# A helical minibinder against a Planctomycetota protein phosphatase

The starting design was a 66-residue minibinder that laid two helices against a protein phosphatase from Planctomycetota.

Target sequence: MREIEPGRLWIGNSGDLQDPARWLPLNVEAVVELADSEPAAHLPRHLIHCRFPLADGGENPDWLIRIAAQTVADLIRDRIPTLVACAWGMSRSLVTVATGLALVRRSSIRQELLSLTATGPADVSPALVAQFQAVCERA

Starting design: PRPGETPEERRERERRERITMRAHRSMLRQYSKALEESIKSGEKDLDNLKFYAEMVEVLEERLKKF

Folding the sequences together gives this model.
């Protein structure tokens, strides 16, 4: 699990979701679950808990990408402490967070993704990035 | 090694670094292939070519540290 914005934004994996003791002390208020094949996490009911089942590749419906990216953007904009997680925390959560940050900062997904690769492991396919750009940037 | 770091903390940090290195190598291969294929096919989207090239450069530079 890695901190992206101090006290407000983290990227994690399925192991983090299965072990809330790792992040509940950080005062996380929202969890955005992006994996399409992992068991659902059982989280305390006081948390905002969103699940957007993204496939790891360029085959997601446009509306699913849009609602996932916009949800993350809204949480960032409102300064809600948020954990965004997929299976490995290297692809779907990374590109979705990059997109949410780009929407809030009025920057490009490319710039945000390049910066996020400095924070830890990253393995986001060109196809997945292109799909998020097409849906959320209209470059 | 880092000041004040326990042996367990060091092993965990080194494990995370290896995971990062493997992931960045995998990503570098994908973007290098995408860049090569885009050039070979006569890519029309210059911003896309610039992105692939920048990602390759950034990942290559970071992998030098491992």
């Amino acid at each position: 699990m890695r901190e992206i914005e101090p006290g407000r934004l983290w990227i994690g994996n399925s192991g983090d979701l299965q072990d809330p003791a790792r992040w509940l002390p950080l005062n996380v208020e929202a969890v955005v679950e992006l994996a399409d094949s992992e068991p659902a996490a059982h989280l305390p009911r006081h948390l905002i808990h969103c699940r957007f089942p993204l496939a790891d590749g360029g085959e997601n419906p446009d509306w699913l990408i849009r609602i996932a990216a916009q949800t993350v953007a809204d949480l960032i904009r409102d300064r809600i402490p948020t954990l965004v997680a997929c299976a490995w925390g290297m692809s779907r959560s990374l590109v979705t967070v990059a997109t949410g940050l780009a929407l809030v900062r009025r920057s490009s997904i490319r710039q945000e993704l390049l910066s996020l690769t400095a924070t830890g492991p990253a393995d986001v396919s060109p196809a997945l990035v292109a799909q998020f750009q097409a849906v959320c940037e209209r470059a | 090694p880092r000041p004040g770091e326990t042996p367990e903390e060091r092993r965990e940090r080194e494990r995370r670094e290896r995971i990062t290195m493997r992931a960045h190598r995998s990503m570098l291969r994908q973007y290098s292939k995408a860049l090569e294929e885009s050039i070979k096919s006569g890519e029309k989207d210059l911003d896309n070519l610039k992105f692939y090239a920048e990602m390759v450069e950034v990942l290559e530079e970071r992998l030098k540290k491992f």

All structures and binding effects described here were computed, not measured. Swaps refer to the binder, and residues numbered above 66 belong to the target.

Binder helix 1 followed the target loop from Gly120 to Ser125, with His24 and Tyr31 hydrogen-bonded to its backbone and Met27 lying between them. Helix 2 set Phe51, Met55 and Val58 against the target helix around Leu114. Each candidate was compared with the parent sequence, the best design at that point.

## Helix 1 along the target loop

The first candidate was S26D/M27Y. Ser26 had hydrogen-bonded to Asp123, and Met27 had touched Thr117, Ala122, Asp123 and Val124. Predicted affinity came out far behind the parent sequence. No reliable pose emerged; charge repulsion from Asp123 or crowding by the tyrosine could have been responsible.

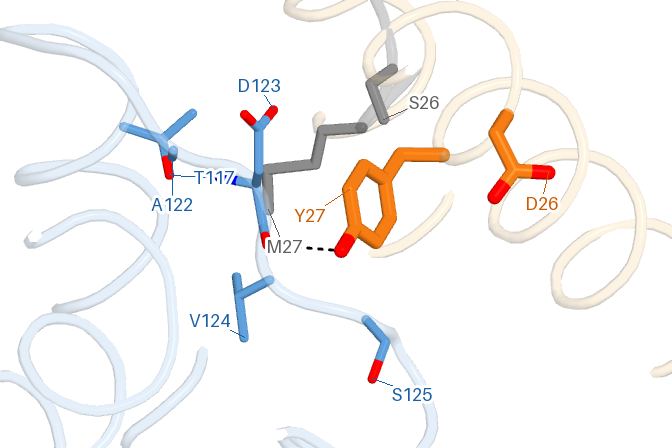
S26D/M27Y near target Thr117 and Ala122 to Ser125, with old side chains gray, new ones orange and target residues blue. Only one of the repeated predictions is pictured each time, with dashes for its possible hydrogen bonds; the text goes by what most predictions agree on, which may be fewer bonds.

Y31R/V58G replaced Tyr31, which bonded to the Val124 backbone, and Val58, which rested on Leu114. The candidate lost heavily on predicted affinity. Its placement was uncertain, perhaps because arginine brought charge to a nonpolar surface or glycine loosened helix 2.

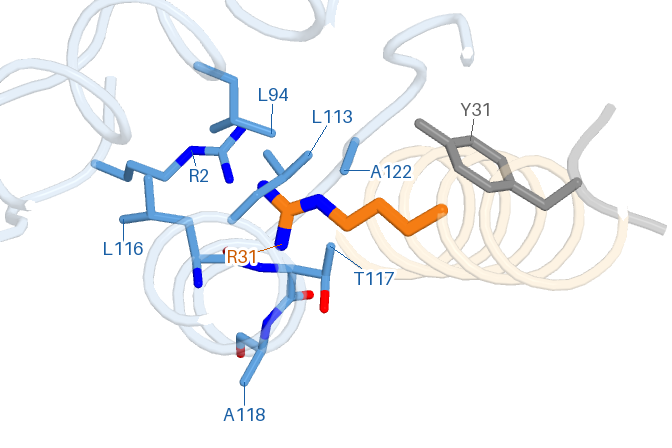
Y31R laid onto the earlier pose, near target Leu113, Thr117 and Ala122.

H24Q/Y52R changed His24, bonded to the Thr117 and Gly120 backbone, and Tyr52, which met Pro126. Modelled affinity fell sharply. Gln24 only grazed Ala122, Arg52 only grazed Pro126, and Thr20 and Ala23 left Pro121. The flexible polar chains probably covered these surfaces less well than rings.

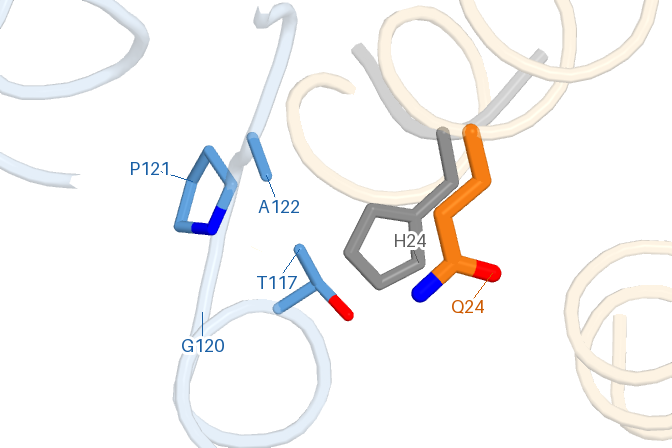
H24Q beside target Thr117, Gly120, Pro121 and Ala122.

H24F/E54Q replaced the same histidine along with Glu54, a neighbor of Leu114. Predicted affinity came out ahead, and this candidate became the parent sequence. Phe24 gave up the hydrogen bonds but stayed against Pro121 and Ala122, while Gln54 kept Leu114. A nonpolar ring plausibly suited the proline surface, although neither swap was tested alone.

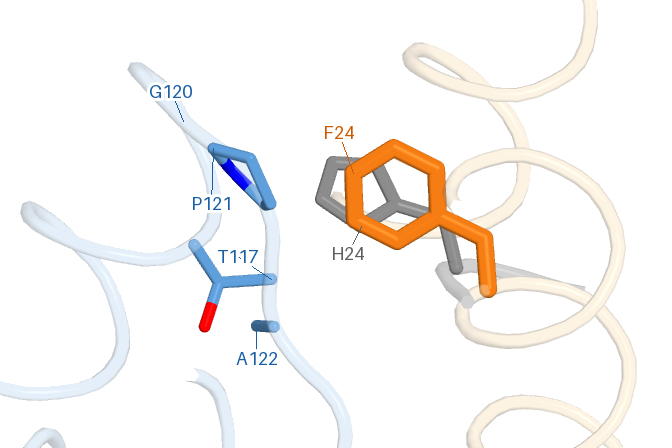
H24F beside target Thr117, Gly120, Pro121 and Ala122.

F24Y/M27Y altered Phe24, on Pro121 and Ala122, and Met27, on Ala122 through Val124. It lost to the new parent sequence by a wide margin in computed affinity. Tyr24 merely brushed the loop and Tyr27 lacked the Ala122 contact, suggesting that the added bulk or hydroxyls prevented close seating.

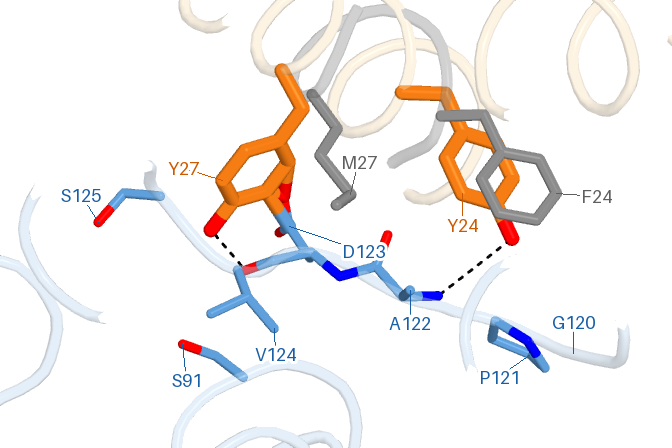
F24Y/M27Y along target Gly120 to Ser125.

## Helix 2 and its neighbors across the interface

F24M/M55Y exchanged the ring on Pro121 and the methionine touching Leu113, Leu114 and Thr117. Predicted affinity dropped steeply. Met24 scarcely reached the loop, and Tyr55 bonded to Thr117 but left Leu113. The new bond apparently could not repay the lost nonpolar contact.

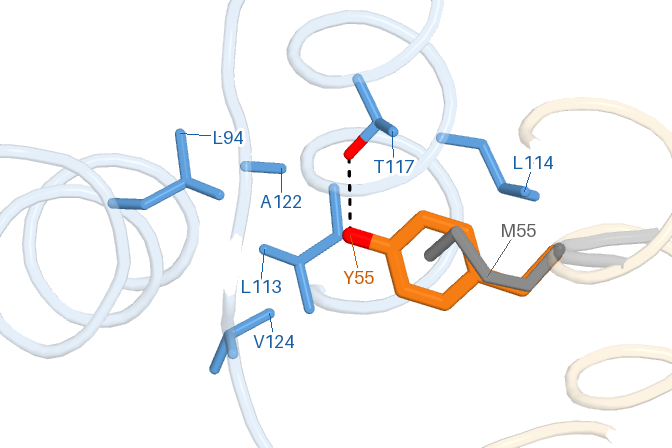
M55Y among target Leu113, Leu114, Thr117 and Val124.

In A23G/L59I, the outgoing Ala23 had touched Asp123, and Leu59 had touched Thr117. Computed affinity came out about even, and the swaps were not kept. Both new residues made only faint contact, possibly offset by Ile19 reaching Trp88 and Met90 and by Ser26 bonding to Asp123.

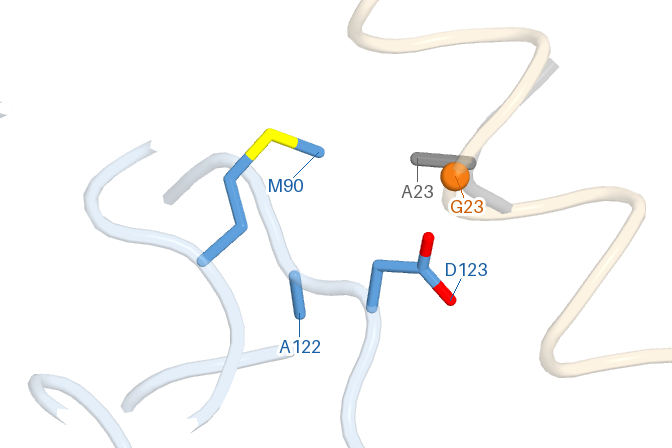
A23G near target Met90, Ala122 and Asp123.

N48T/R62Q replaced Asn48, at the fringe of Arg110, and Arg62, which bonded to the Ala118 backbone and touched Gly120. It won on predicted affinity and became the parent sequence, retaining H24F/E54Q. Thr48 hydrogen-bonded to Arg110, and Gln62 to the backbone of both Thr117 and Ala118. These neutral bonds may together have outweighed a lost salt bridge between binder Asp45 and Arg110.

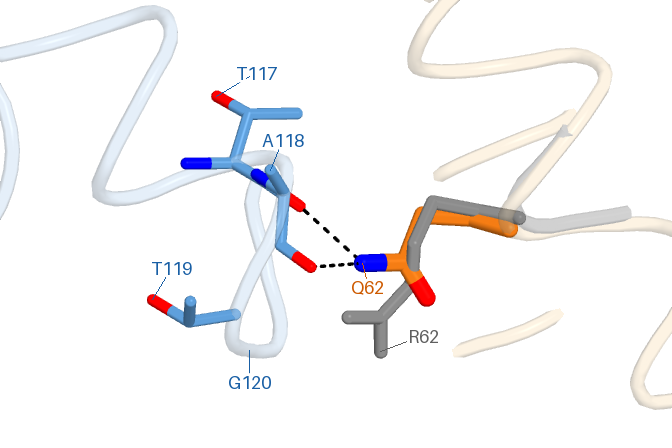
R62Q beside target Thr117 to Gly120.

Y31F/Q54E removed the hydroxyl bonded to Val124 and restored the acid beside Leu114. Modelled affinity fell greatly. The binder shifted, with Glu54 forming a salt bridge to Arg110, Phe31 meeting Pro126 and Val129, and Phe24 leaving Pro121. The charge pair may have favored a poorer alignment once the tyrosine's bond was gone.

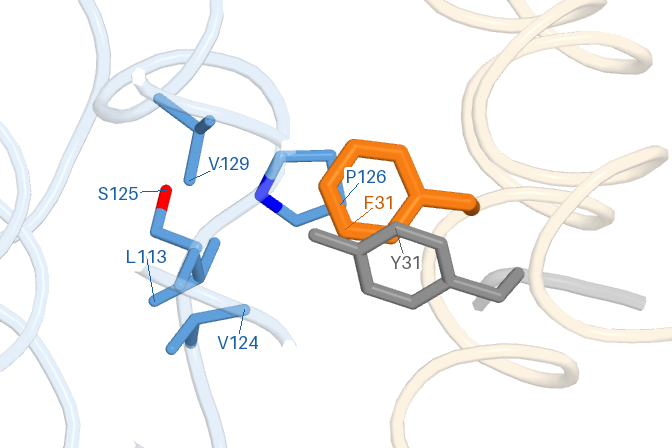
Y31F near target Val124, Pro126 and Val129.

F51M/Q54I changed Phe51, which spanned Arg110, Leu114 and Val129, and Gln54, on Leu114. Predicted affinity finished far behind the parent sequence. In a displaced pose, Met51 lay against Ala130 and Gln133, and Ile54 against Arg110. The phenyl ring had probably helped hold the helices in register.

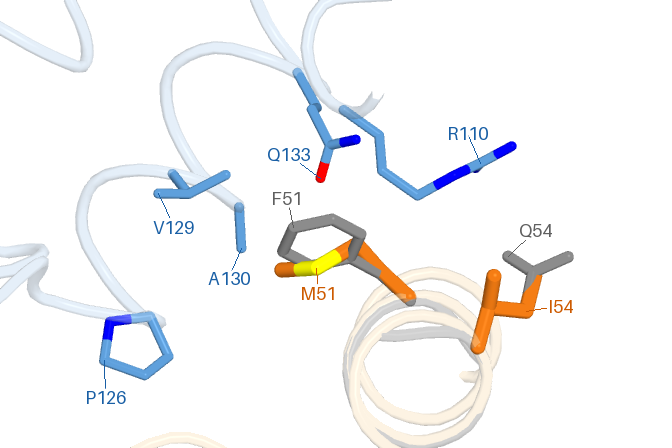
F51M/Q54I near target Arg110, Ala130 and Gln133, with the old binder laid onto the new pose.

D47N/L59Q replaced Asp47, marginally in reach of Arg110, and Leu59, on Thr117. The candidate lost on computed affinity. Asn47 remained marginal and Gln59 hardly met Thr117, so weaker charge attraction or poorer nonpolar packing could explain the decline.

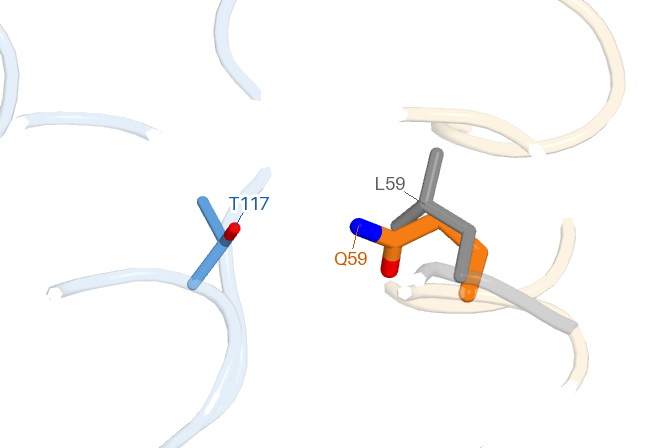
L59Q beside target Thr117.

## The center of the interface

A23P/F51Q altered Ala23, now against Met90 and Asp123, and the ring spanning Arg110, Leu114 and Val129. Predicted affinity fell steeply. The binder moved, placing Pro23 on Thr117 and Ala122 and bonding Gln51 to Arg110 and Gln133. Proline may have distorted helix 1, and glutamine was probably a poor substitute on the nonpolar patch.

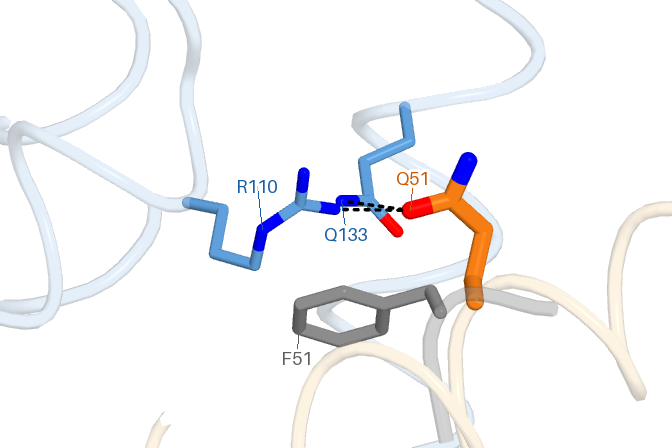
F51Q near target Arg110 and Gln133, with the old binder laid onto the new pose.

A23I/Q62M enlarged the same alanine and replaced the amide bonded to the Thr117 and Ala118 backbone. Modelled affinity came out far behind. No dependable complex was obtained. Isoleucine may have crowded the loop, while methionine could not donate glutamine's hydrogen bonds.

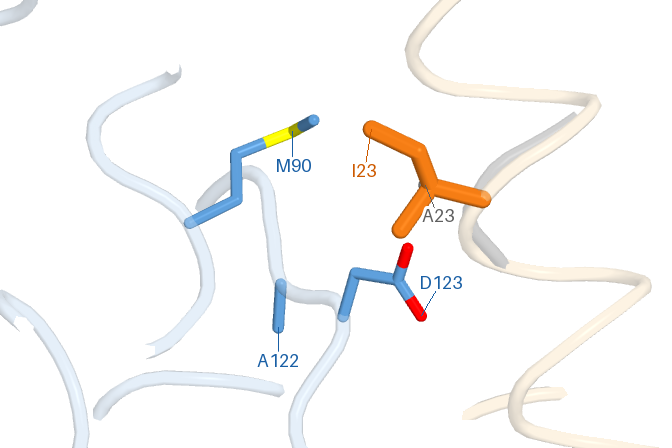
A23I laid onto the earlier pose, near target Met90, Ala122 and Asp123.

M27F/K65L changed Met27, nestled between Thr117 and the loop, and Lys65, which skimmed Ala118. It lost heavily on predicted affinity. The binder could not be placed with confidence. As with tyrosine, a rigid ring at position 27 seemed unable to fit where methionine had.

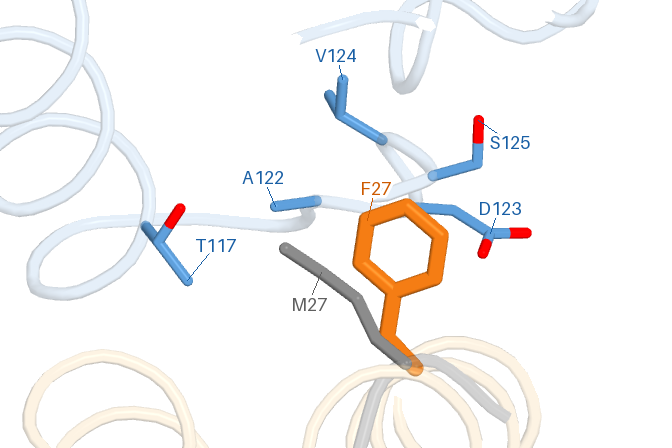
M27F near target Thr117 and Ala122 to Ser125.

F51E/M55L replaced two residues that shared Leu114 and reached Val129 and Leu113, respectively. Computed affinity dropped sharply. The pose was unresolved. Burying a carboxylate on this patch was probably costly despite nearby Arg110, though leucine's branching may also have contributed.

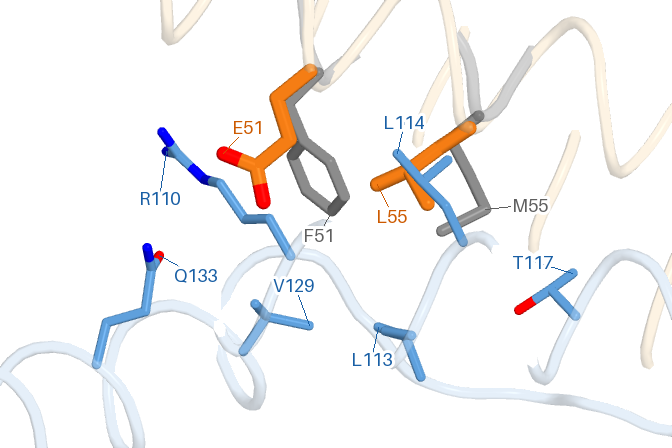
F51E/M55L laid onto the earlier pose, near target Arg110, Leu113, Leu114 and Val129.

## Around target Pro126 and Pro121

In Q30R/Y52L, Gln30 had lain against Ser125 and Pro126, while Tyr52 had only grazed Pro126. Predicted affinity came out roughly level, leaving the parent sequence in place. Arg30 formed a salt bridge and a backbone hydrogen bond with Asp123, and Leu52 made no lasting contact. Competition from water may have limited the value of the new polar links.

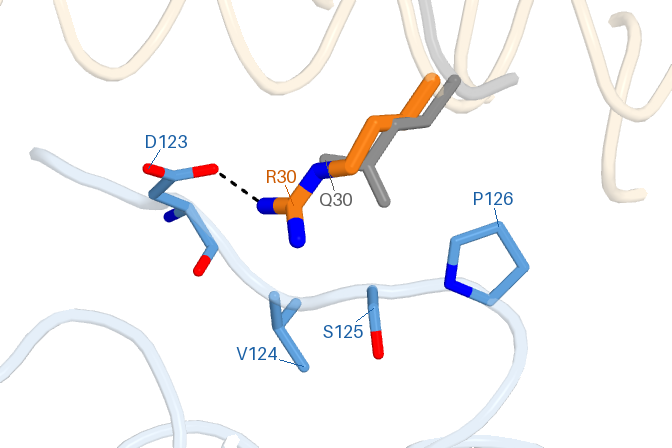
Q30R beside target Asp123 to Pro126.

Q30N/Y31F shortened that glutamine and removed the Tyr31 hydroxyl bonded to Val124. It approximately tied on modelled affinity and was not carried forward. Asn30 only brushed Pro126, but Phe31 stayed on Ser125 and Pro126. The hydroxyl thus appeared dispensable here, implicating Q54E, alone or in combination, in the earlier Y31F/Q54E result.

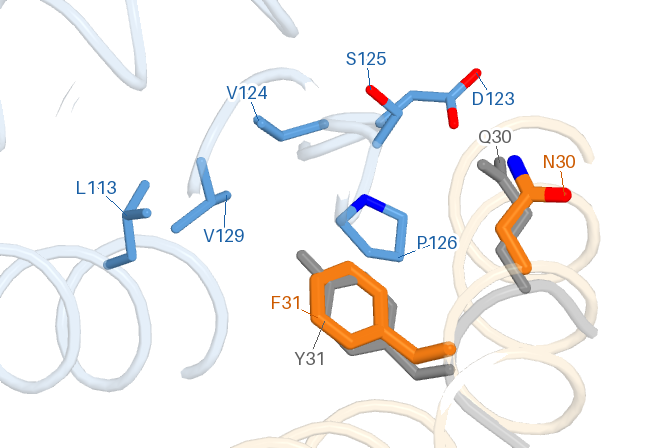
Q30N/Y31F near target Val124, Ser125 and Pro126.

M27F/Q62T replaced the methionine between Thr117 and the loop and the glutamine bonded to the Thr117 and Ala118 backbone. Predicted affinity fell far below that of the parent sequence. No trustworthy pose resulted, again consistent with a ring crowding position 27, although threonine may also have been too short to reach the backbone.

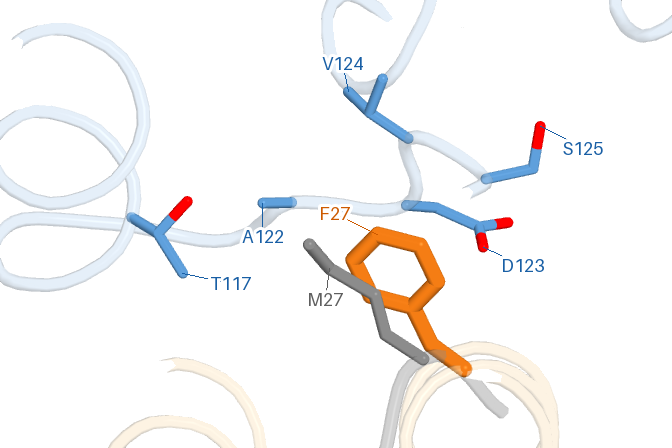
M27F beside target Thr117, Ala122, Asp123 and Val124.

I19M/F24W changed Ile19, on Trp88, and Phe24, on Pro121 and Ala122. Computed affinity came out behind. Met19 kept Trp88, while Trp24 stayed on Pro121 and bonded to the Gly120 backbone but left Ala122. Gln62 also lost its bond to Thr117, suggesting that the larger ring disturbed the local fit.

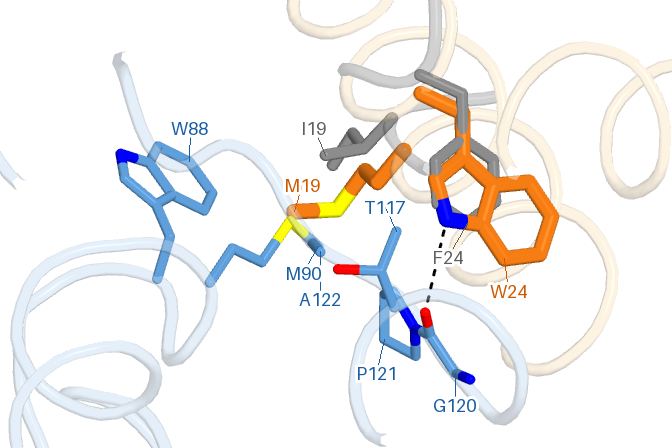
I19M/F24W near target Trp88, Gly120, Pro121 and Ala122.

## The whole interface

The best design overall carried H24F/N48T/E54Q/R62Q. It had a confidently modelled interface and was predicted to bind better than the starting design.

Final design: PRPGETPEERRERERRERITMRAFRSMLRQYSKALEESIKSGEKDLDTLKFYAQMVEVLEEQLKKF

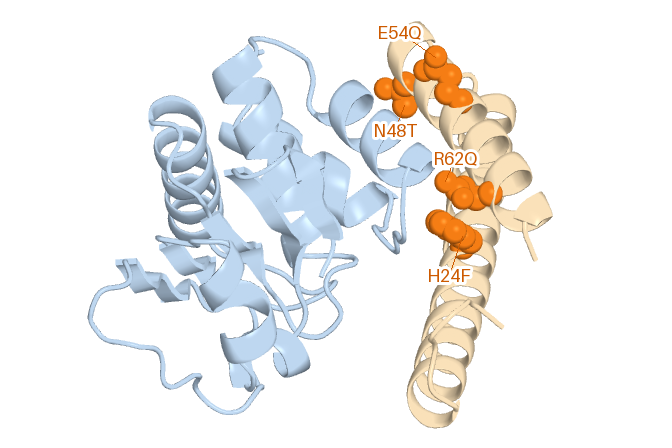
The final complex, with the target pale blue, the binder pale orange and the side chains of H24F/N48T/E54Q/R62Q as orange spheres.

Because swaps came in pairs, preferences at single positions remained inferences. The predictions favored a closely fitted, largely nonpolar binder face: Phe24 on target Pro121 and Ala122, flexible Met27 against the loop, an aromatic ring at position 31 on Pro126, and Phe51 and Met55 over Leu114. Around it they favored a small residue at 23, a nonpolar one at 59, neutral Gln54, and hydrogen bonds from Thr48 to Arg110 and from Gln62 to the Thr117 and Ala118 backbone. Position 30 tolerated different polar side chains.

The predictions disfavored candidates with rings at 27 or 55, proline or isoleucine at 23, charge at 31, or any tested replacement for Phe24 or Phe51. Added hydrogen bonds and salt bridges did not rescue candidates that had lost the central nonpolar fit.